Substitutions in a nanobody designed against a GIY-YIG domain-containing protein

The target is a GIY-YIG domain-containing protein from candidate bacterial phyla.

Target sequence: MWYVYILLCRGNSYYIGITNDLERRFKDHQEGKGGAYTKSHKPIRLVYSEPHPDRSSALKREIQLKKLSRIKKEKLVAEIKITL

Starting nanobody, numbered sequentially along the chain: EVQLVESGGGVVQPGGSLRLSCAASGFTFSDTMLYWYRQAAGIERELIASITPEGDPSYVDSVKGRFTISRDNSENTMYLQMNSLRAEDTGLYYCAKQAYSYYYYYYGLGPTDFVWGQGTLVTVSS

Folding the sequences together gives this model.
């Protein structure tokens, strides 16, 4: 199982990536092992994930998400919230 | 209230076809990633297909070329066209959207939860 995910980072920016292990990958970002962007823009929390059957599907979706406007990304994130 | 209502299940012979529908309400359908899962007896639900808000489908290998997911944003309805059905396709079929519980959203790394419909039964029998 692969996932496409969005992190909310310091400075109100979004980081988009893919992984086959969400927990491991998020820990990597928190420890500064997630790449150059999250070293300089500390991640605050995971705000979105979506499952994909394979890496190819996740990669295609990652590219699509990176092209979306900030407003469209916010709409996608908003639709998975349940207000309690 | 979010609602997902599946329909179109039934009994078919191997090689037959069925079209499942998922009528949705209580959220902005056109902005939402949607999924079909299925559950055979004694097994956990498995993802079989997904469709983006833009209409791009994805499938697991076991259904590629046989199943087609689609959506009609004007009718708030998602579909699953199932062709060349096999006995191993027998199960309860669910449409789903993702949702977070407040607890997991604020405290980190919990799995994403789903809102599920009631399911529609598909039986493929010789």
């Amino acid at each position: 199982m692969w996932y496409v995910y969005i992190l909310l980072c310091r400075g109100n920016s979004y980081y988009i990536g893919i992984t086959n292990d969400l927990e491991r990958r998020f820990k990597d970002h928190q420890e500064g092992k997630g790449g150059a962007y999250t070293k300089s823009h500390k991640p605050i929390r995971l705000v979105y994930s979506e499952p994909h059957p394979d890496r190819s599907s996740a990669l295609k979706r990652e590219i699509q998400l990176k092209k979306l406007s900030r407003i469209k990304k916010e709409k996608l994130v908003a639709e998975i919230k349940i207000t309690l | 209230e979010v609602q997902l209502v599946e329909s179109g299940g039934g009994v078919v012979q191997p090689g037959g076809s069925l079209r499942l529908s998922c009528a949705a309400s209580g959220f902005t359908f056109s902005d939402t990633m949607l999924y079909w899962y299925r559950q055979a007896a004694g097994i956990e639900r498995e993802l079989i297909a997904s469709i983006t808000p833009e209409g791009d489908p994805s499938y697991v290998d076991s259904v590629k070329g046989r199943f087609t997911i689609s959506r009609d944003n004007s009718e708030n309805t998602m579909y699953l066209q199932m062709n060349s059905l096999r006995a191993e396709d027998t199960g309860l079929y669910y449409c789903a959207k993702q949702a977070y519980s407040y607890y997991y959203y604020y405290y980190g790394l919990g799995p994403t939860d789903f809102v599920w419909g009631q399911g529609t039964l598909v039986t493929v029998s010789s």

All structures and effects on binding come from computed models of the complex, not from measurements.

Round 1 combines P53V, S58Y and Y100F, and the variant is predicted to bind worse than the starting design, which remains the parent sequence. Binder S58 originally hydrogen-bonds to target S57, and Y100 to the backbone of target Y48. Phenylalanine lacks the hydroxyl for the latter bond, but the variant cannot be placed reliably, so the cause is unresolved.

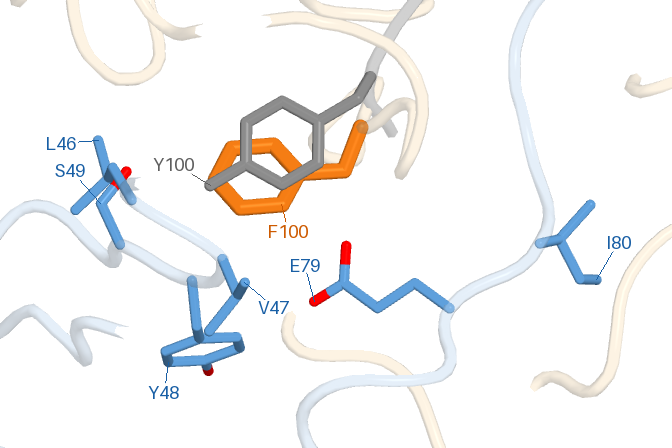
Y100F near target V47, Y48 and I80, with the old side chain gray, the new one orange and target residues blue. Here and below, any dashes link polar atoms that lie close in one sampled model; a bond that most other predictions lack is treated as absent in the text.

In round 2, T32H, P53L and Y59F also make predicted binding worse. The original residues only graze target E79, R61, L76 and P53. These marginal contacts do not explain the loss, and the variant's position is uncertain.

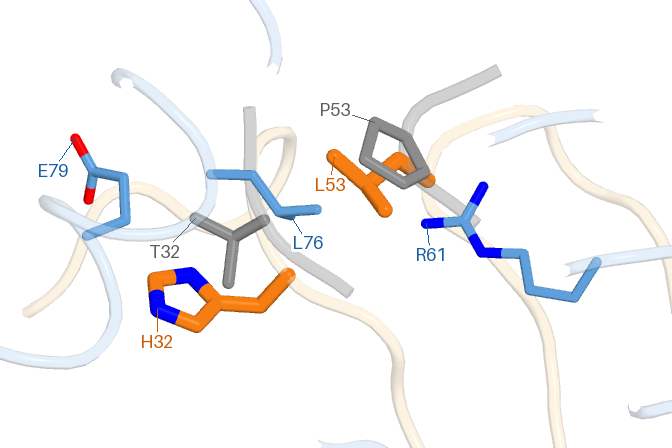
P53L and T32H beside target R61, L76 and E79.

With M33N, S58L and F114M, round 3 is predicted to bind worse. In the parent sequence these positions rest against target E50, P53 and P51, respectively. Disturbed packing along this stretch is plausible, although no dependable model shows the new contacts.

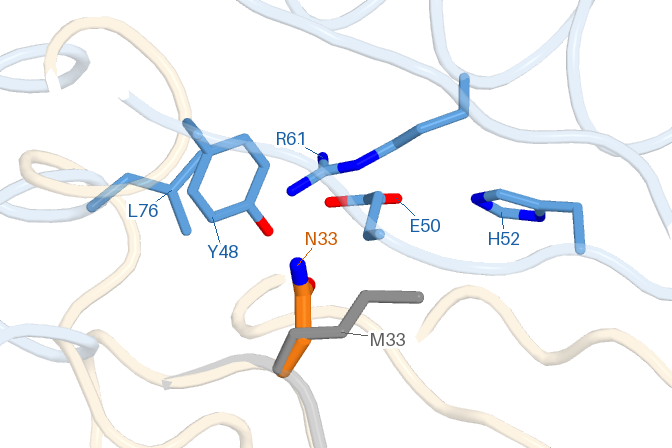
M33N, laid onto the parent pose, near target E50, H52 and R61.

Round 4 pairs S58A with Y100R and is predicted to bind better, becoming the parent sequence. A58 keeps contact with target P53 without the serine's hydrogen bond. R100 stays against target I80 and leaves V47 and Y48, while its backbone bond shifts from target I80 to K81. Binder Y35 also gains a bond to the backbone of target P51. Neither substitution can be credited alone.

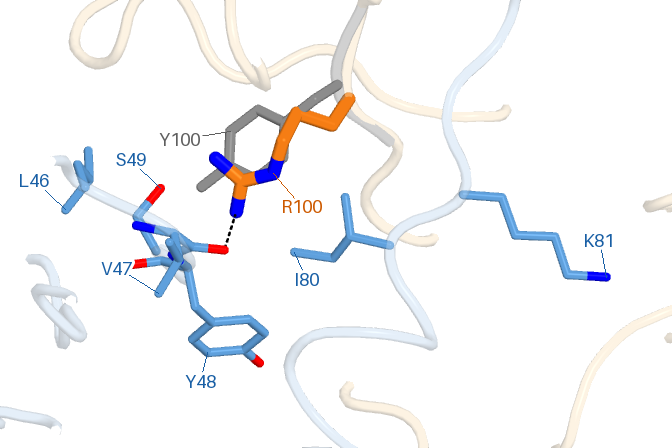
Y100R beside target V47, Y48, I80 and K81.

Round 5 introduces T28N, D56E and F114Y, and predicted binding is worse. The longer E56 keeps the salt bridge to target K60 but loses packing there and the hydrogen bond to Q64. Y114 largely withdraws from target P51. Both sites may be sensitive to added length, whereas position 28 has no stable contact before or after.

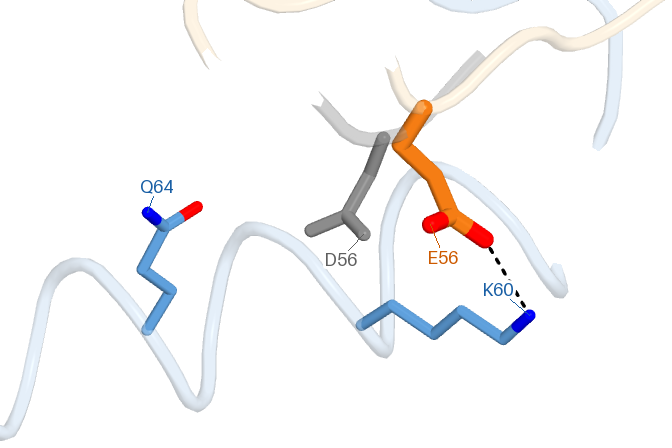
D56E with target K60 and Q64.

Y102H and Y105M, in round 6, leave predicted binding about the same and are not kept. Binder position 102 loses its packing against target I82, and 105 its faint contact with target R45, suggesting that neither tyrosine contributes much.

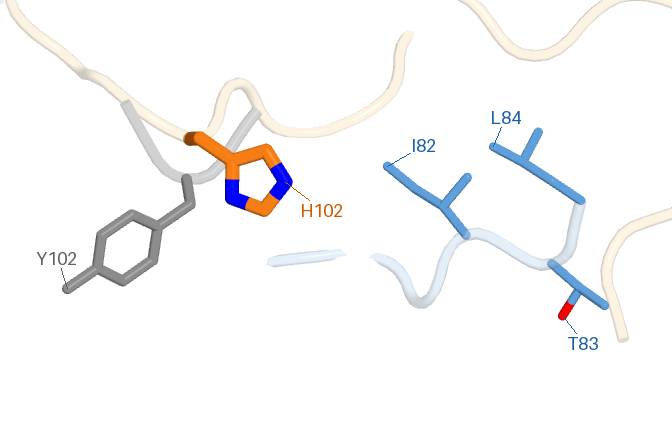
Y102H near target I82, T83 and L84.

Round 7 brings M33I, S101L and T112P, which are predicted to bind better together and are carried forward. Where serine only brushed target I82, L101 lies against target L46, V47 and Y48 and forms backbone hydrogen bonds with K81 and T83. Covering this hydrophobic strand is a likely benefit, though it is not isolated. I33 retains contact with target E50, and P112 gives up a hydrogen bond to target S49.

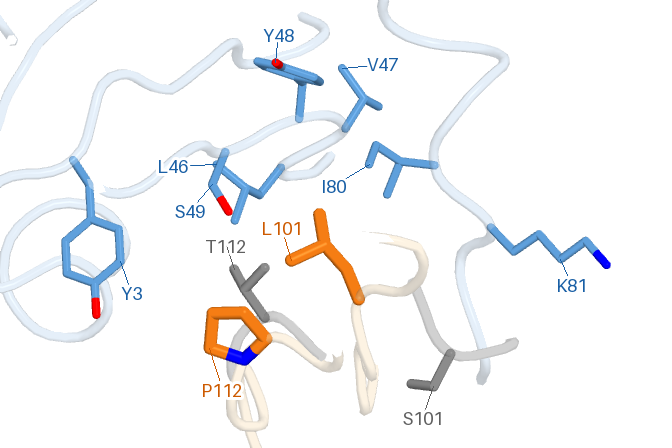
S101L and T112P near target L46, Y48, S49 and K81, with the old binder laid onto the new pose.

The round 8 variant, I33R, R100E and Y103F, is predicted to bind far worse. It puts a charge where I33 met target E50, reverses the charge beside target K81, and removes a hydroxyl from the ring touching target F26 and L84. Without a reliable pose, these effects cannot be separated.

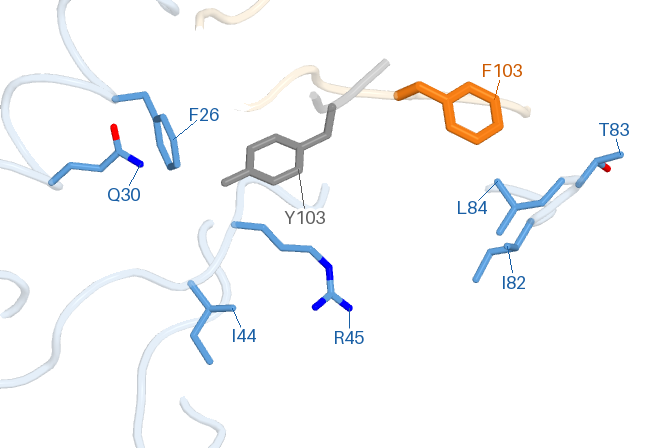
Y103F among target F26, T83 and L84.

In round 9, E54R and Y102R make little difference to predicted binding, and the parent sequence stands. R54 still touches target Q64 but loses the salt bridge to R61, while R102 leaves target T83. That salt bridge therefore appears dispensable here.

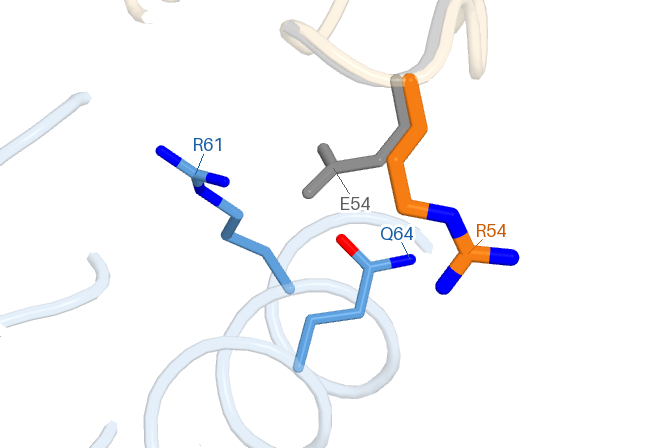
E54R beside target R61 and Q64.

Round 10 tests Y103R and F114H, which are predicted to bind about as well as the parent sequence and are not retained. R103 trades target F26 for I82 while keeping contact with L84 and the backbone bond to T83. H114 still rests on target P51. A long side chain and a flat ring, respectively, seem adequate replacements.

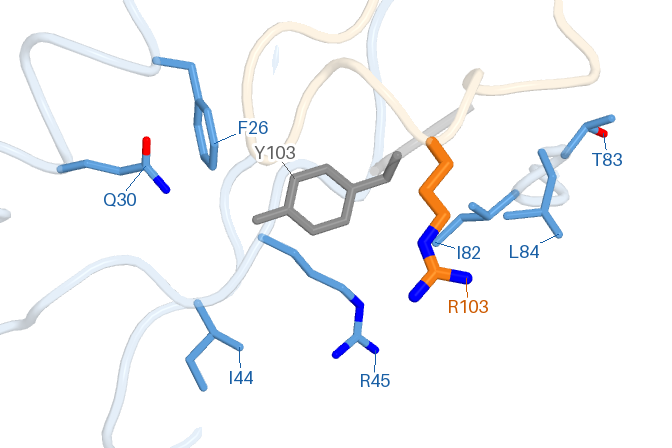
Y103R with target F26, I82, T83 and L84.

P53Q and Y102Q give worse predicted binding in round 11. Binder Q53 hydrogen-bonds to target R61 in place of proline's packing, Q102 leaves target T83, and binder I33 and L101 lose contact with target E50 and L46, respectively. Since position 102 tolerated earlier changes, loss of the rigid proline is the likelier cause.

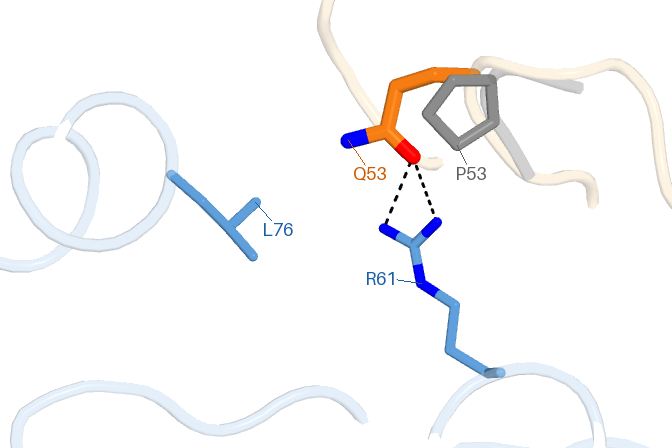
Binder P53Q near target R61 and L76.

Round 12 combines Q98T, L109F and G110P; the result is predicted to bind better and becomes the parent sequence. T98 packs against target E50 instead of bonding to the S49 backbone. F109 keeps target L46 and exchanges L22 for the aromatic F26, while P110 only skims target L46. Ring packing and a stiffer loop may outweigh the loss of backbone bonds from binder L101 to target K81 and binder Y103 to target T83.

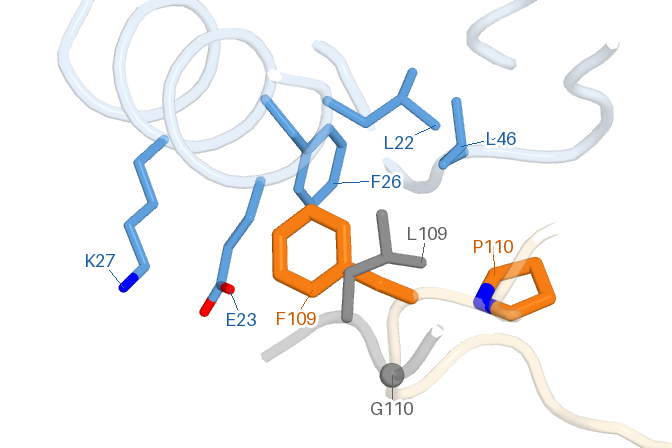
L109F and G110P near target L22, F26 and L46.

With T28Y, Y59H and R100G, round 13 shows essentially unchanged predicted binding and is set aside. Y28 gains contact with target K75, H59 stays peripheral, and G100 loses arginine's hydrogen bond to the backbone of target V77. The side chain at 100 seems unimportant, unless gains elsewhere mask its loss.

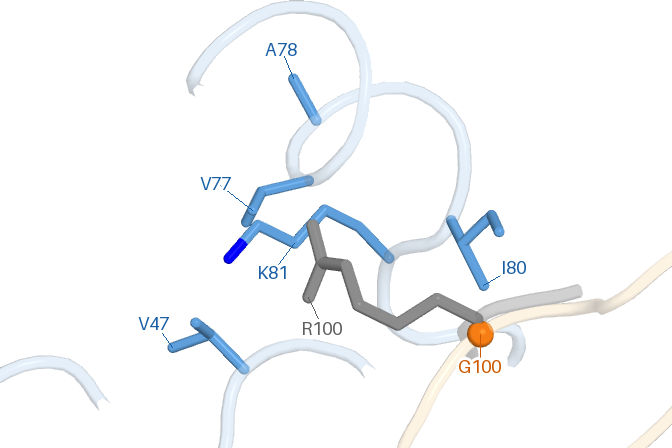
R100G beside target V77, I80 and K81.

Round 14 introduces A99G, Y105G and Y107R, and all are kept because the variant is predicted to bind better. G99 forms a backbone hydrogen bond with target K81, where alanine merely grazed I82. Binder L101 gains packing against target I80 and backbone bonds to K81 and T83. Glycine may let the loop settle along this strand, although G105, which has no stable contact, and R107, which brushes target F26, could also shape it.

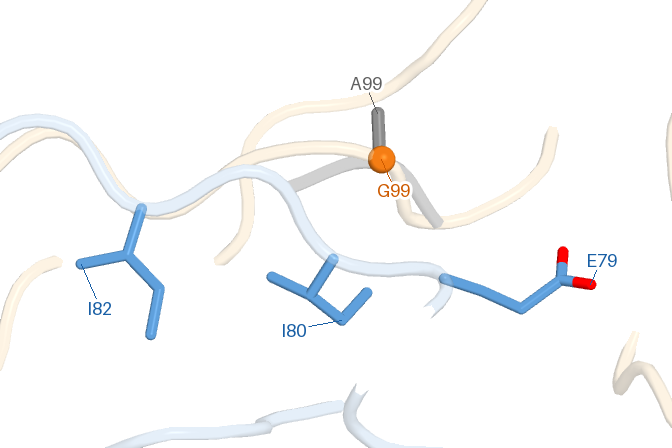
A99G near target E79, I80 and I82.

In round 15, Y103A, R107K and F109G make predicted binding far worse. In the parent sequence, F109 sits among target L7, L22, F26, H29 and L46, and glycine abandons that patch. A103 loses close packing against target I82 and L84 and hydrogen bonds to L46 and T83. Removing both rings probably matters more than the faint contact lost at 107.

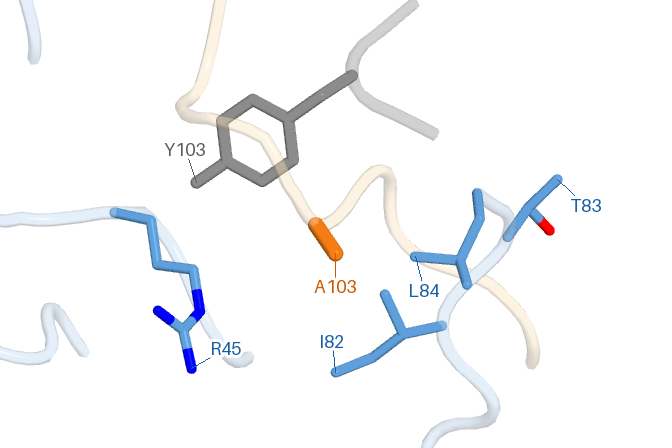
Y103A near target I82, T83 and L84, with the old binder laid onto the new pose.

The D56T and G108P variant of round 16 is predicted to bind worse. Neutral T56 loses the salt bridge to target K60 and the hydrogen bond to Q64, and binder P53 and E54 lose their contacts with target R61. New packing of P108 against target F26 apparently does not compensate.

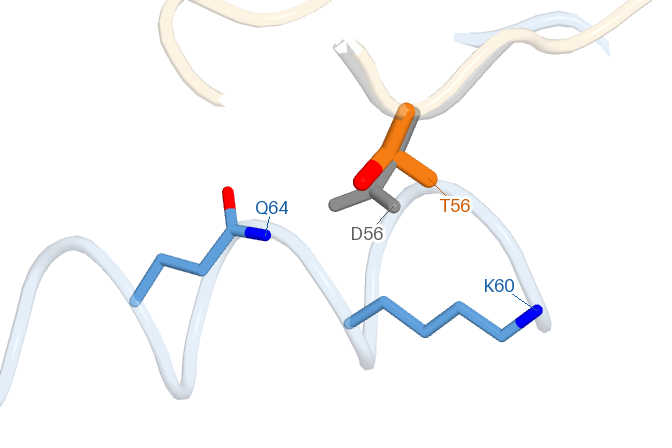
D56T with target K60 and Q64.

Round 17 pairs I33H with T98F, and predicted binding is far worse. Locally, H33 adds a hydrogen bond to target E50, and F98 moves from target E50 to Y48, S49 and I80. However, binder Y35 loses its bond to target P51, and binder E54 and D56 lose packing against target Q64 and K60. The bulkier rings may displace neighbouring parts of the interface.

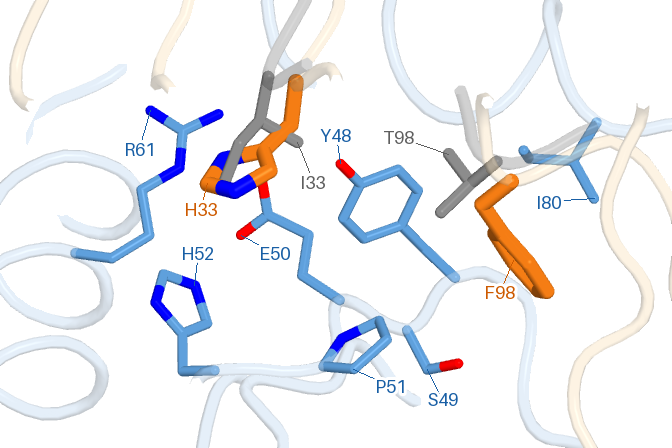
T98F and I33H among target Y48, S49, E50 and I80.

F109L and P110G restore the starting residues at these sites in round 18, and the variant is predicted to bind worse. Leucine still touches target L22, F26 and L46 but no longer reaches L7 or H29, while G110 loses proline's light contacts. Poorer filling of the patch, a looser loop, or both could be responsible.

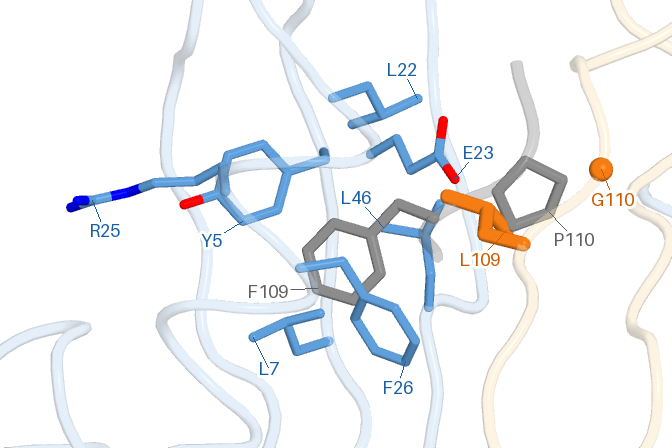
F109L and P110G near target L7, L22, F26 and L46.

Round 19 combines L101S, F109L and F114Q and is predicted to bind far worse. S101 loses leucine's packing against target L46, V47, Y48, I80 and I82, along with the backbone bonds to K81 and T83. L109 no longer reaches target L7, F26 or H29, and Q114 scarcely meets target P51. The large drop probably reflects several hydrophobic contacts weakening at once.

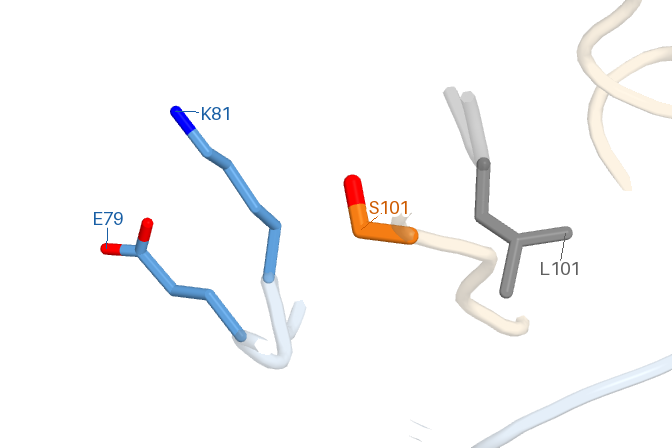
L101S near target E79 and K81, with the old binder laid onto the new pose.

The best design is that of round 14, which has a confidently modelled interface and is predicted to bind far better than the start. It carries M33I, S58A, Q98T, A99G, Y100R, S101L, Y105G, Y107R, L109F, G110P and T112P.

Final sequence: EVQLVESGGGVVQPGGSLRLSCAASGFTFSDTILYWYRQAAGIERELIASITPEGDPAYVDSVKGRFTISRDNSENTMYLQMNSLRAEDTGLYYCAKTGRLYYYGYRGFPPPDFVWGQGTLVTVSS

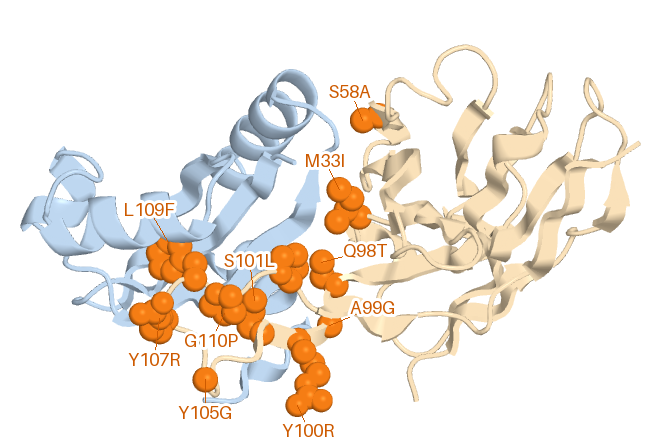
The final complex, with the target pale blue, the binder pale orange and substituted side chains as orange spheres.

The predictions favor a binder whose CDR3 loop pairs its backbone with target K81 and T83 and covers the adjacent hydrophobic surface. Although substitutions were always tested in groups, they point to glycine at binder position 99, leucine at 101 against target L46 to Y48, a large side chain at 103, and phenylalanine at 109, followed by proline, in the patch around target F26. Supporting binder positions favor an aliphatic residue at 33 and a compact one at 98 beside target E50, proline at 53 against target R61, aspartate at 56 for target K60 and Q64, and phenylalanine or histidine at 114 on target P51. Binder positions 54, 102 and 105 appear tolerant. The models disfavor shrinking 101, 103 or 109, replacing binder P53 or D56, and placing rings at 33 and 98 together.